# Side-chain substitutions in a nanobody against phosphoribosyl-ATP pyrophosphatase

The site on this gammaproteobacterial phosphoribosyl-ATP pyrophosphatase posed a problem of mixed chemistry. Its largely helical surface placed carboxylates beside lysines, and both near aromatic and small polar residues, so a side chain suited to one neighbour could be unsuited to the next. All structures and binding changes described here were computed, and none was measured.

Target sequence: MSNVLKQLETILQQRKQEDSTSSYVASLYDKGLDTILKKIGEEATETVIAAKSGDKEQIIYETADLWFHSLVLLAQQDLSAEDVLNELERRFGLSGLDEKASRTK

Starting nanobody (124 residues): QVQLVESGGGLVQAGGSLRLSCAASRRSLRNYSVAWFRQAPGKEREFVAKIFWDTGTTTYGDSVKGRFTISRDKGKNTVYLQMDSLKPEDTAVYYCAARDARLLGIPDDDYAYWGQGTQVTVSS

Predicted starting complex, target first:
């Protein structure tokens, strides 16, 4: 996992303990899950718009925003980027039969 | 690169009210922190109020708390400063400033974008 993702995650976790006025991220945690989910939806929509326009710089910008707010959600739920990467890595190593067997529990 | 333009300044009597506007262009204020600052002649720039655009969370300087209200209209990409119970010491040039709230390695009070300012004069 990139050093950038680890650094970002560390900061996002630290912001859970901060006063809601001290940073944007702290204000997101204060407002709660629905506000974080709304941001994810908004950034996903902006990513679609950027892609439809063909603006490559904007695609990167909006994708980063979507990732950023997704990481906020994970932190809010006491999950991590590592949890997501582990699931993606699992999908590399499994066939369809192996995938089905691992999910029957 | 967001561009900010303040308006609504003017002359008002003590005890009166005034509403400042900060219209943003070229980029949505989505994911930005927006603040009002003021500077009187011979004094240092003073923090007035701040809003996180997306959450609506606000902060006020001690000298204006209870008298000033910061707000935003997402449809107009505009931030407002409602100033009530105005006093002569509120006389200053008022500046709108913005920063990308996602910049985690930069101090929260480090604003990259500034308007040209609007004069507010409160007469006794």
């Amino acid at each position: 996992m990139s050093n950038v993702l680890k650094q970002l995650e560390t900061i996002l976790q630290q912001r859970k303990q901060e006063d809601s006025t001290s940073s944007y991220v702290a204000s997101l945690y204060d407002k709660g899950l629905d506000t974080i989910l709304k941001k994810i939806g908004e950034e996903a929509t902006e990513t679609v718009i950027a892609a439809k326009s063909g603006d490559k710089e904007q695609i990167i910008y909006e994708t980063a925003d979507l990732w950023f707010h997704s990481l906020v959600l994970l932190a809010q739920q006491d999950l991590s980027a590592e949890d997501v990467l582990n699931e993606l890595e699992r999908r590399f190593g499994l066939s369809g039969l192996d995938e089905k067997a691992s999910r029957t529990k | 690169q967001v561009q900010l333009v303040e308006s609504g300044g003017g002359l008002v009597q003590a005890g009166g009210s005034l509403r400042l506007s900060c219209a943003a262009s070229r980029r949505s204020l989505r994911n930005y922190s927006v603040a009002w600052f003021r500077q009187a002649p011979g004094k240092e720039r003073e923090f007035v109020a701040k809003i996180f655009w997306d959450t609506g969370t606000t902060t006020y300087g001690d000298s204006v708390k209870g008298r000033f209200t910061i707000s935003r209209d997402k449809g107009k990409n505009t931030v407002y400063l409602q100033m009530d119970s105005l006093k002569p010491e509120d006389t200053a040039v008022y500046y709108c400033a913005a920063r990308d709230a996602r910049l985690l390695g930069i101090p929260d009070d480090d604003y990259a974008y500034w308007g040209q300012g609007t004069q507010v004069t409160v007469s006794s």

Both chains were numbered sequentially, without an antibody numbering scheme. Substituted positions always belong to the nanobody. Each mutant was made from, and compared with, the running best, initially the starting design.

1. The first mutant combined T to D at position 57 with T to L at position 58, both in CDR2. T57 had rested against target T21 and S27, while T58 only grazed T21. The variant was predicted to bind less strongly and was set aside. D57 gained a hydrogen bond to target S27 and a salt bridge to K31, but left T21 and lay near target D30; L58 remained peripheral. Repulsion from D30 may have outweighed the gains, although neither substitution was tested alone.

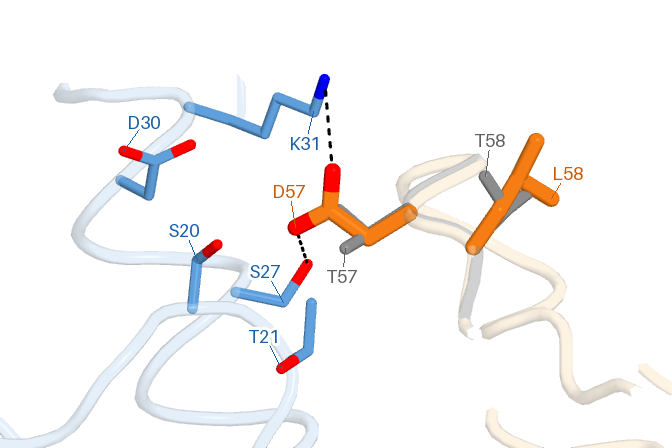
T to D at position 57 and T to L at position 58 near target T21, S27, D30 and K31, with old side chains gray, new ones orange and target residues blue. Here and below, any dashes link polar atoms that lie close in one sampled model; a bond that most other predictions lack is treated as absent in the text.

2. F to L at position 52 replaced a CDR2 ring that lay against target T21, S23, Y24 and S27. Predicted binding was greatly diminished. Leucine lost T21 and only brushed the others, suggesting that this patch needed the breadth of the ring as well as its hydrophobicity.

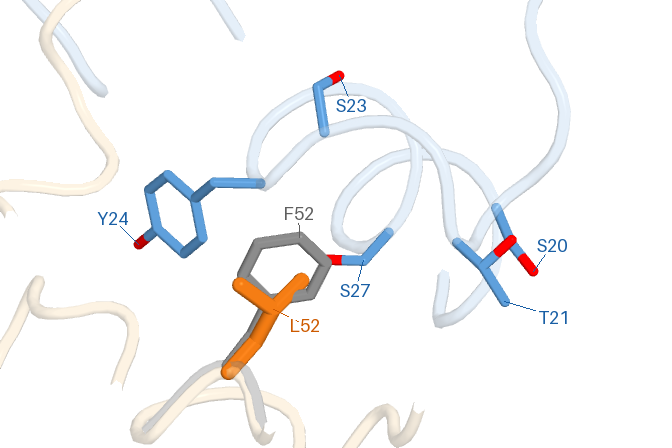
F to L at position 52, beside target T21, S23, Y24 and S27.

3. R to L at position 30 was paired with D to T at position 108. In CDR1, R30 had formed salt bridges with target E43, E46, E62 and D65, despite the nearby K39; D108, in CDR3, only skimmed target S22 and S23. As a result of these substitutions, much of the predicted affinity was lost. The nanobody could not be placed with confidence. Removing a cation from the acidic cluster seemed the likelier cause.

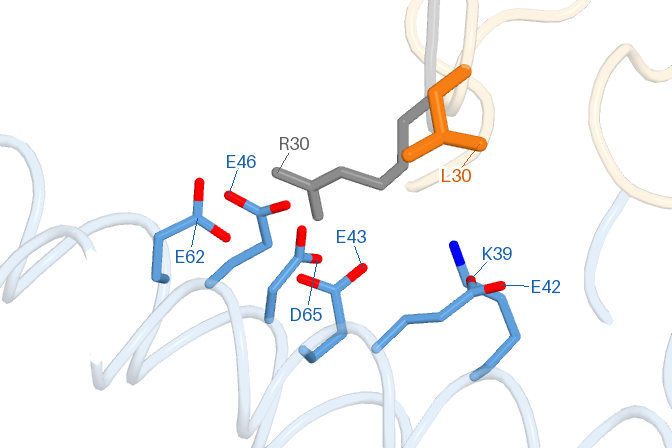
R to L at position 30, with target K39, E43, E46, E62 and D65.

4. R to Y at position 30 altered the same salt-bridging residue on its own. With tyrosine introduced, the prediction was much looser binding. Again no reliable binding orientation emerged. A large, polar but neutral side chain apparently could not replace the positive charge.

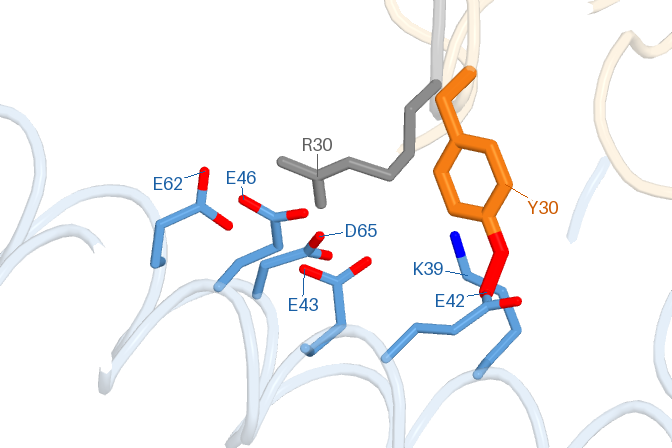
R to Y at position 30, with target E43, E46, E62 and D65.

5. R to Q at position 102 changed a CDR3 residue that hydrogen-bonded to target Y61, formed a salt bridge with D65 and leaned on F68. The variant was expected to bind about as strongly, and the running best was unchanged. Glutamine hydrogen-bonded to target D65 and lay against Y24 and F68, so reach and a hydrogen-bond donor seemed sufficient here without a charge.

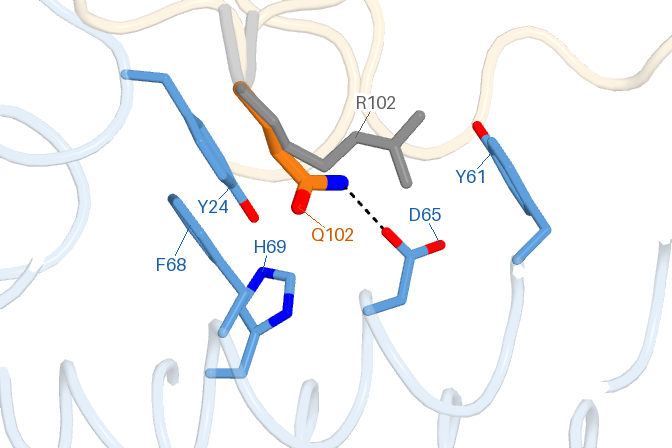
R to Q at position 102, among target Y24, Y61, D65 and F68.

6. T to V at position 55 was combined with D to T at position 108. T55, in CDR2, had contacted target Y24, L28 and K31 and hydrogen-bonded to S27; D108 was marginal. Computed binding was diminished. Valine retained only target L28 and K31, T108 stayed marginal, and the nanobody's R30 lost its bridge to target E46. Because valine resembles threonine in shape, the missing hydroxyl was a plausible, though unisolated, cause.

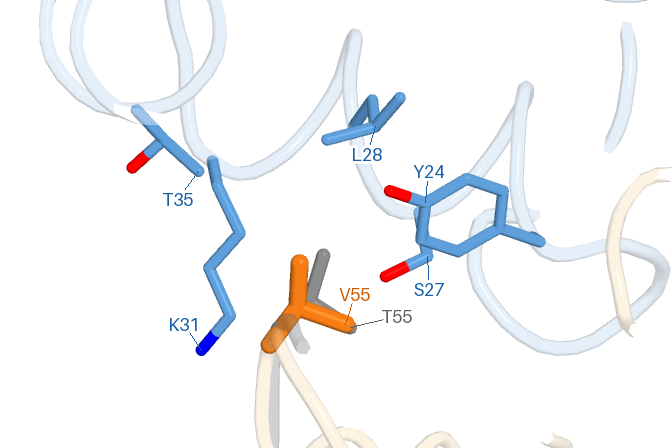
T to V at position 55, near target Y24, S27, L28 and K31.

7. T to V at position 57 accompanied G to L at position 105. T57 had touched target T21 and S27, whereas G105, in CDR3, had no stable partner. Predicted affinity was neither gained nor lost, and the pair was not retained. V57 added target S20 and K31, and L105 reached I11, but the nanobody's N31 lost its hydrogen bond to target D65. The added contact brought no evident net benefit.

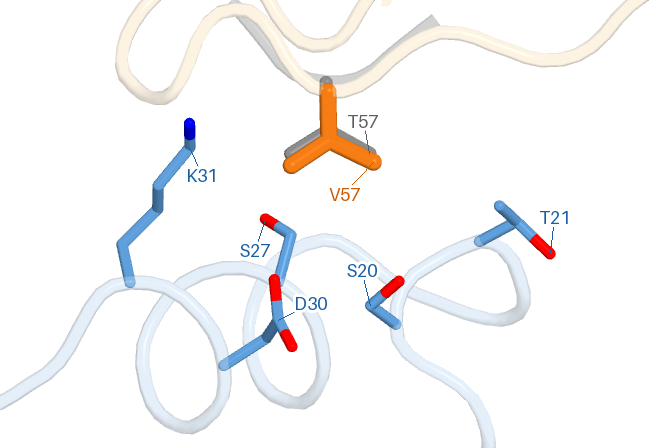
T to V at position 57, near target S20, T21, S27 and K31.

8. R to F at position 27 replaced a CDR1 residue in glancing contact with target Y61. The prediction was steady binding, and the running best stood. Phenylalanine found no lasting partner, consistent with a position contributing little in this design.

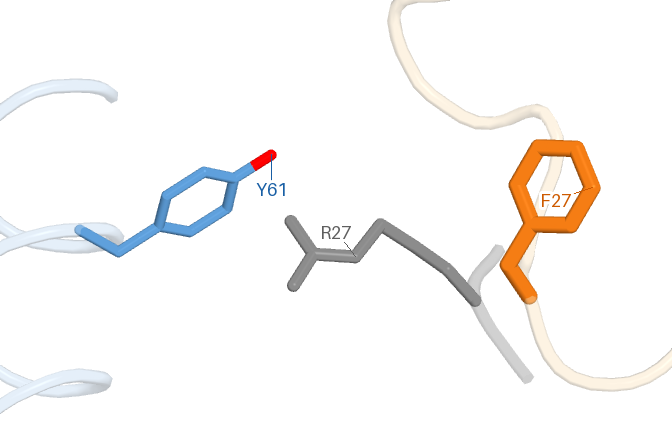
R to F at position 27, with target Y61.

9. N to D at position 31 was made with T to Q at position 55. N31, in CDR1, had hydrogen-bonded to target K39, E43 and D65, and T55 to target S27. The variant was predicted to bind far less strongly. Its placement on the target was uncertain. Aspartate may have been repelled by the carboxylates, or glutamine may have been too long for the threonine's niche.

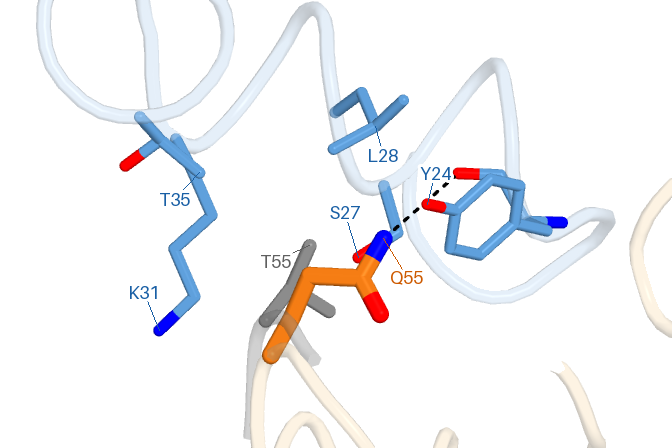
T to Q at position 55, near target Y24, S27, L28 and K31.

10. G to L at position 105 was paired with D to P at position 108. The glycine had no regular contact, and the aspartate lay at the edge of target S22 and S23. Predicted binding was enhanced, and this mutant became the running best. L105 met the hydrophobic target I11, while P108 made no persistent contact. Proline may have stiffened CDR3, but it was never tested alone, and L105 had brought no gain in mutant 7, so the credit belonged to the pair.

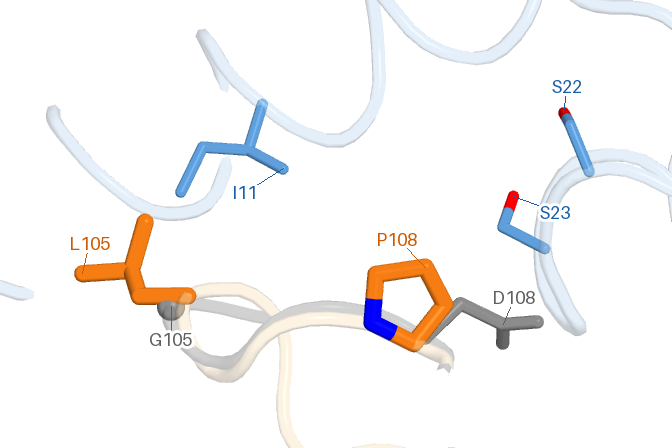
G to L at position 105 and D to P at position 108, with target I11, S22 and S23.

11. N to G at position 31 removed the amide that hydrogen-bonded to target K39, E43 and D65. As a result, predicted affinity was gained, and the glycine was carried forward. It made no stable contact, so the contacts did not explain the gain. Greater backbone freedom beside the nanobody's R30 was one possibility.

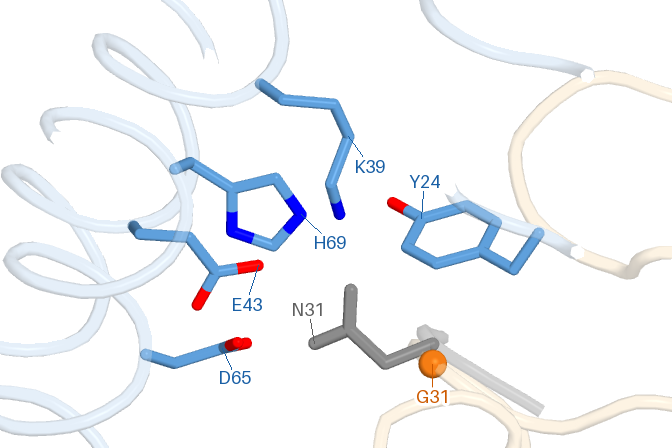
N to G at position 31, near target K39, E43 and D65.

12. A to L at position 101 enlarged a CDR3 residue resting on target Y24. The prediction was looser binding. Leucine still touched Y24, but contacts shifted elsewhere: the nanobody's L104 gained target R15, while its R102 left target Y24 and its L105 left target I11. The extra bulk may have displaced the loop.

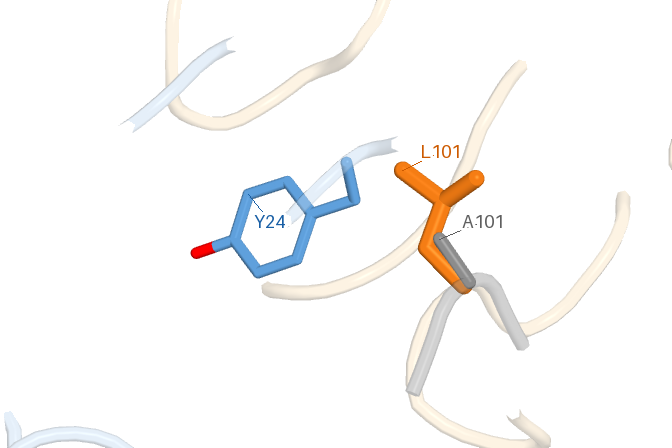
A to L at position 101, beside target Y24.

13. R to Y at position 30 was combined with T to S at position 57. R30 had bridged to target E43, E46 and E62, and T57 had contacted target T21 and S27. The variant was expected to bind far less strongly. Tyrosine hydrogen-bonded to target K39 and E43, and serine only grazed S27 and K31. As in mutant 4, the missing charge was the likely cause.

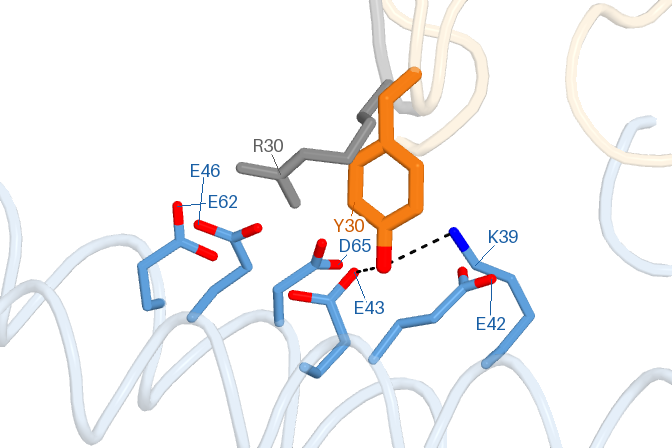
R to Y at position 30, with target K39, E43, E46 and E62.

14. R to K at position 27 accompanied R to N at position 102. In the running best, both arginines hydrogen-bonded to target Y61, and R102 also engaged Y24, D65 and F68. Computed binding was sharply diminished. K27 had no steady partner, and N102 kept only a hydrogen bond to target D65. Given the earlier tolerance of glutamine, asparagine may have been too short to reach the aromatic rings, although K27 could have contributed.

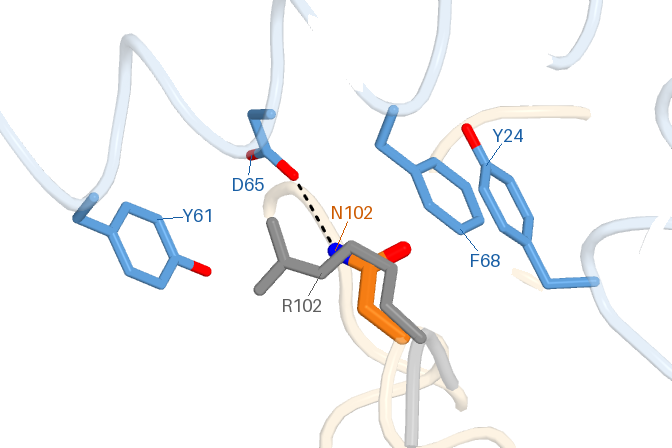
R to N at position 102, among target Y24, Y61, D65 and F68.

15. F to L at position 52 was paired with R to K at position 102. F52 had covered the patch around target Y24, and R102 had spanned target Y24, Y61, D65 and F68. Some predicted affinity was lost. Leucine again made only light contact; lysine kept the salt bridge and both Y24 and F68, but not Y61. The nanobody's R27 and K50 also lost hydrogen bonds to target Y61 and the T21 backbone, respectively. Mutant 2 pointed to the leucine as a likely cause.

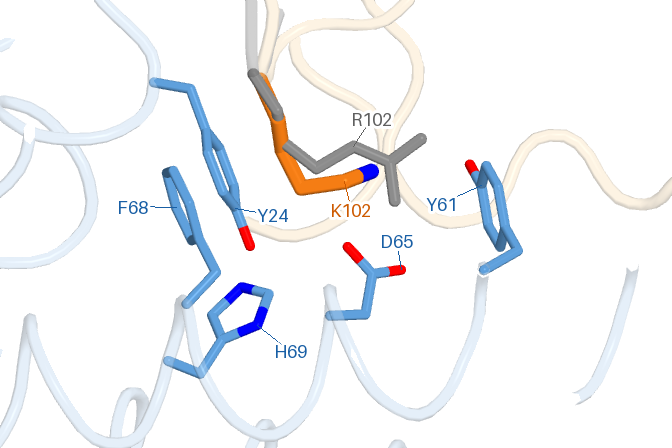
R to K at position 102, among target Y24, Y61, D65 and F68.

16. D to R at position 54 was also paired with R to K at position 102, the arginine that engaged target Y61 and D65. D54, in CDR2, had touched target Y24 and bridged to K39, close to the like-charged E42. The prediction was looser binding. R54 bridged to target E42, E43 and D65 but faced K39, while the nanobody's R30 lost target E46. K102 again lacked the bond to Y61. R54 may have competed with R30 for the carboxylates, though the two substitutions were not separated.

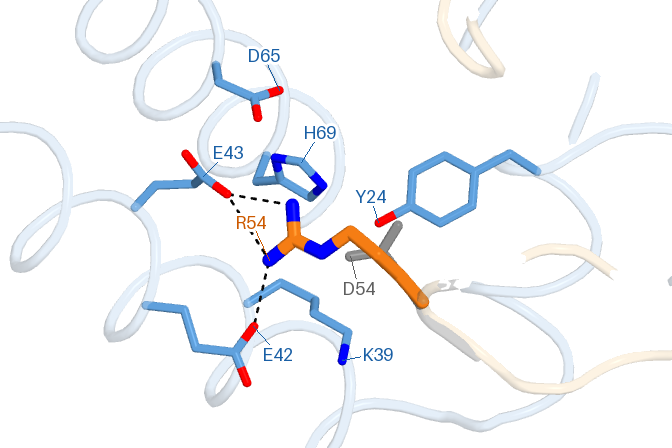
D to R at position 54, near target Y24, K39, E42, E43 and D65.

17. R to F at position 30 was made with T to Y at position 59. R30 had paired with the target glutamates, and T59, in CDR2, had scarcely reached target T21. The variant was predicted to bind far less strongly. Y59 settled against T21, but F30 only brushed target K39 and E42. Like every other neutral replacement at position 30, it left the acidic cluster without that countercharge, the probable reason for the loss.

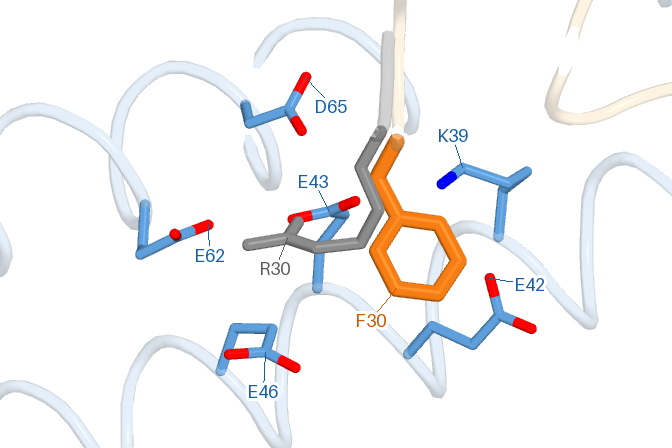
R to F at position 30, with target K39, E42, E43, E46 and E62.

18. G to D at position 56, in CDR2, was combined with I to V at position 106, in CDR3. Neither original residue had a stable target contact. Predicted binding was enhanced, and both substitutions were kept. The new residues made no stable contact either, but the nanobody's F52 gained target S22 and its L104 gained target R15, while its T55 left target Y24. The effect was presumably indirect and could not be assigned to either substitution.

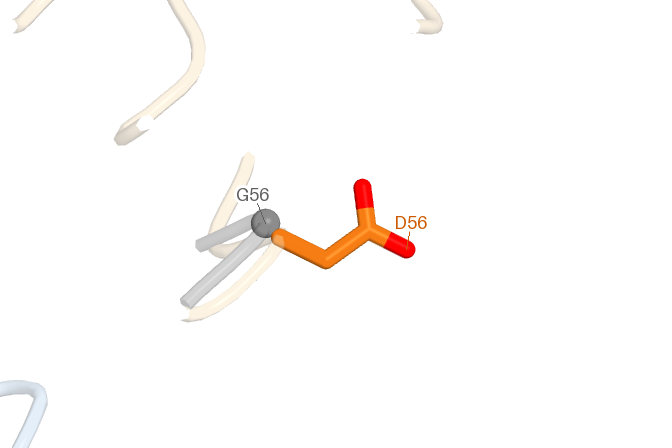
G to D at position 56, with no target residue close enough to be drawn.

Mutant 18 was the best design overall, with a confidently modelled interface and far stronger predicted binding than the start. It carried N to G at position 31, G to D at position 56, G to L at position 105, I to V at position 106 and D to P at position 108.

Final nanobody: QVQLVESGGGLVQAGGSLRLSCAASRRSLRGYSVAWFRQAPGKEREFVAKIFWDTDTTTYGDSVKGRFTISRDKGKNTVYLQMDSLKPEDTAVYYCAARDARLLLVPPDDYAYWGQGTQVTVSS

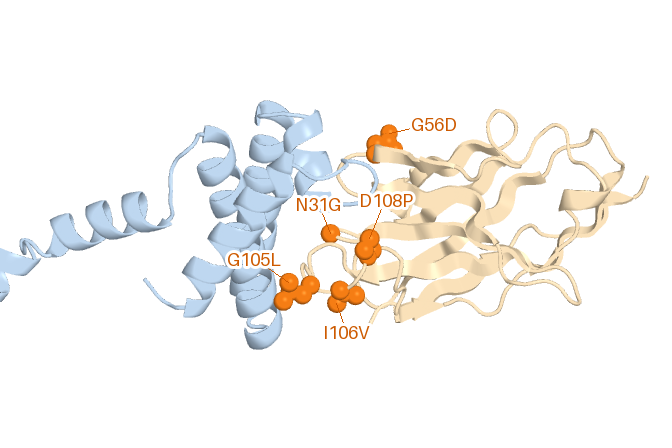
The final complex, with the target pale blue, the nanobody pale orange and side chains that differ from the start as orange spheres.

The predictions favored a nanobody with arginine at position 30 facing target E43, E46, E62 and D65, and phenylalanine at position 52 covering target T21 to Y24 and S27. Position 102 appeared to need a long hydrogen-bond donor reaching target D65 and F68, such as arginine or glutamine, and position 101 a small residue beside target Y24. Less direct evidence supported keeping T55 against target S27 and D54 against target K39. The nanobody's L104, against target I11, R15 and F68, and its K50, bonded to the target T21 backbone, also formed part of the interface but were never varied.

The predictions disfavored neutral residues at position 30, leucine at 52 or 101 and, less certainly, a short side chain at 102 or an acid at 57. The gains came from substitutions that made little or no direct contact, including glycine at 31, so the favored approach was to preserve the main contacts and vary the loop residues around them.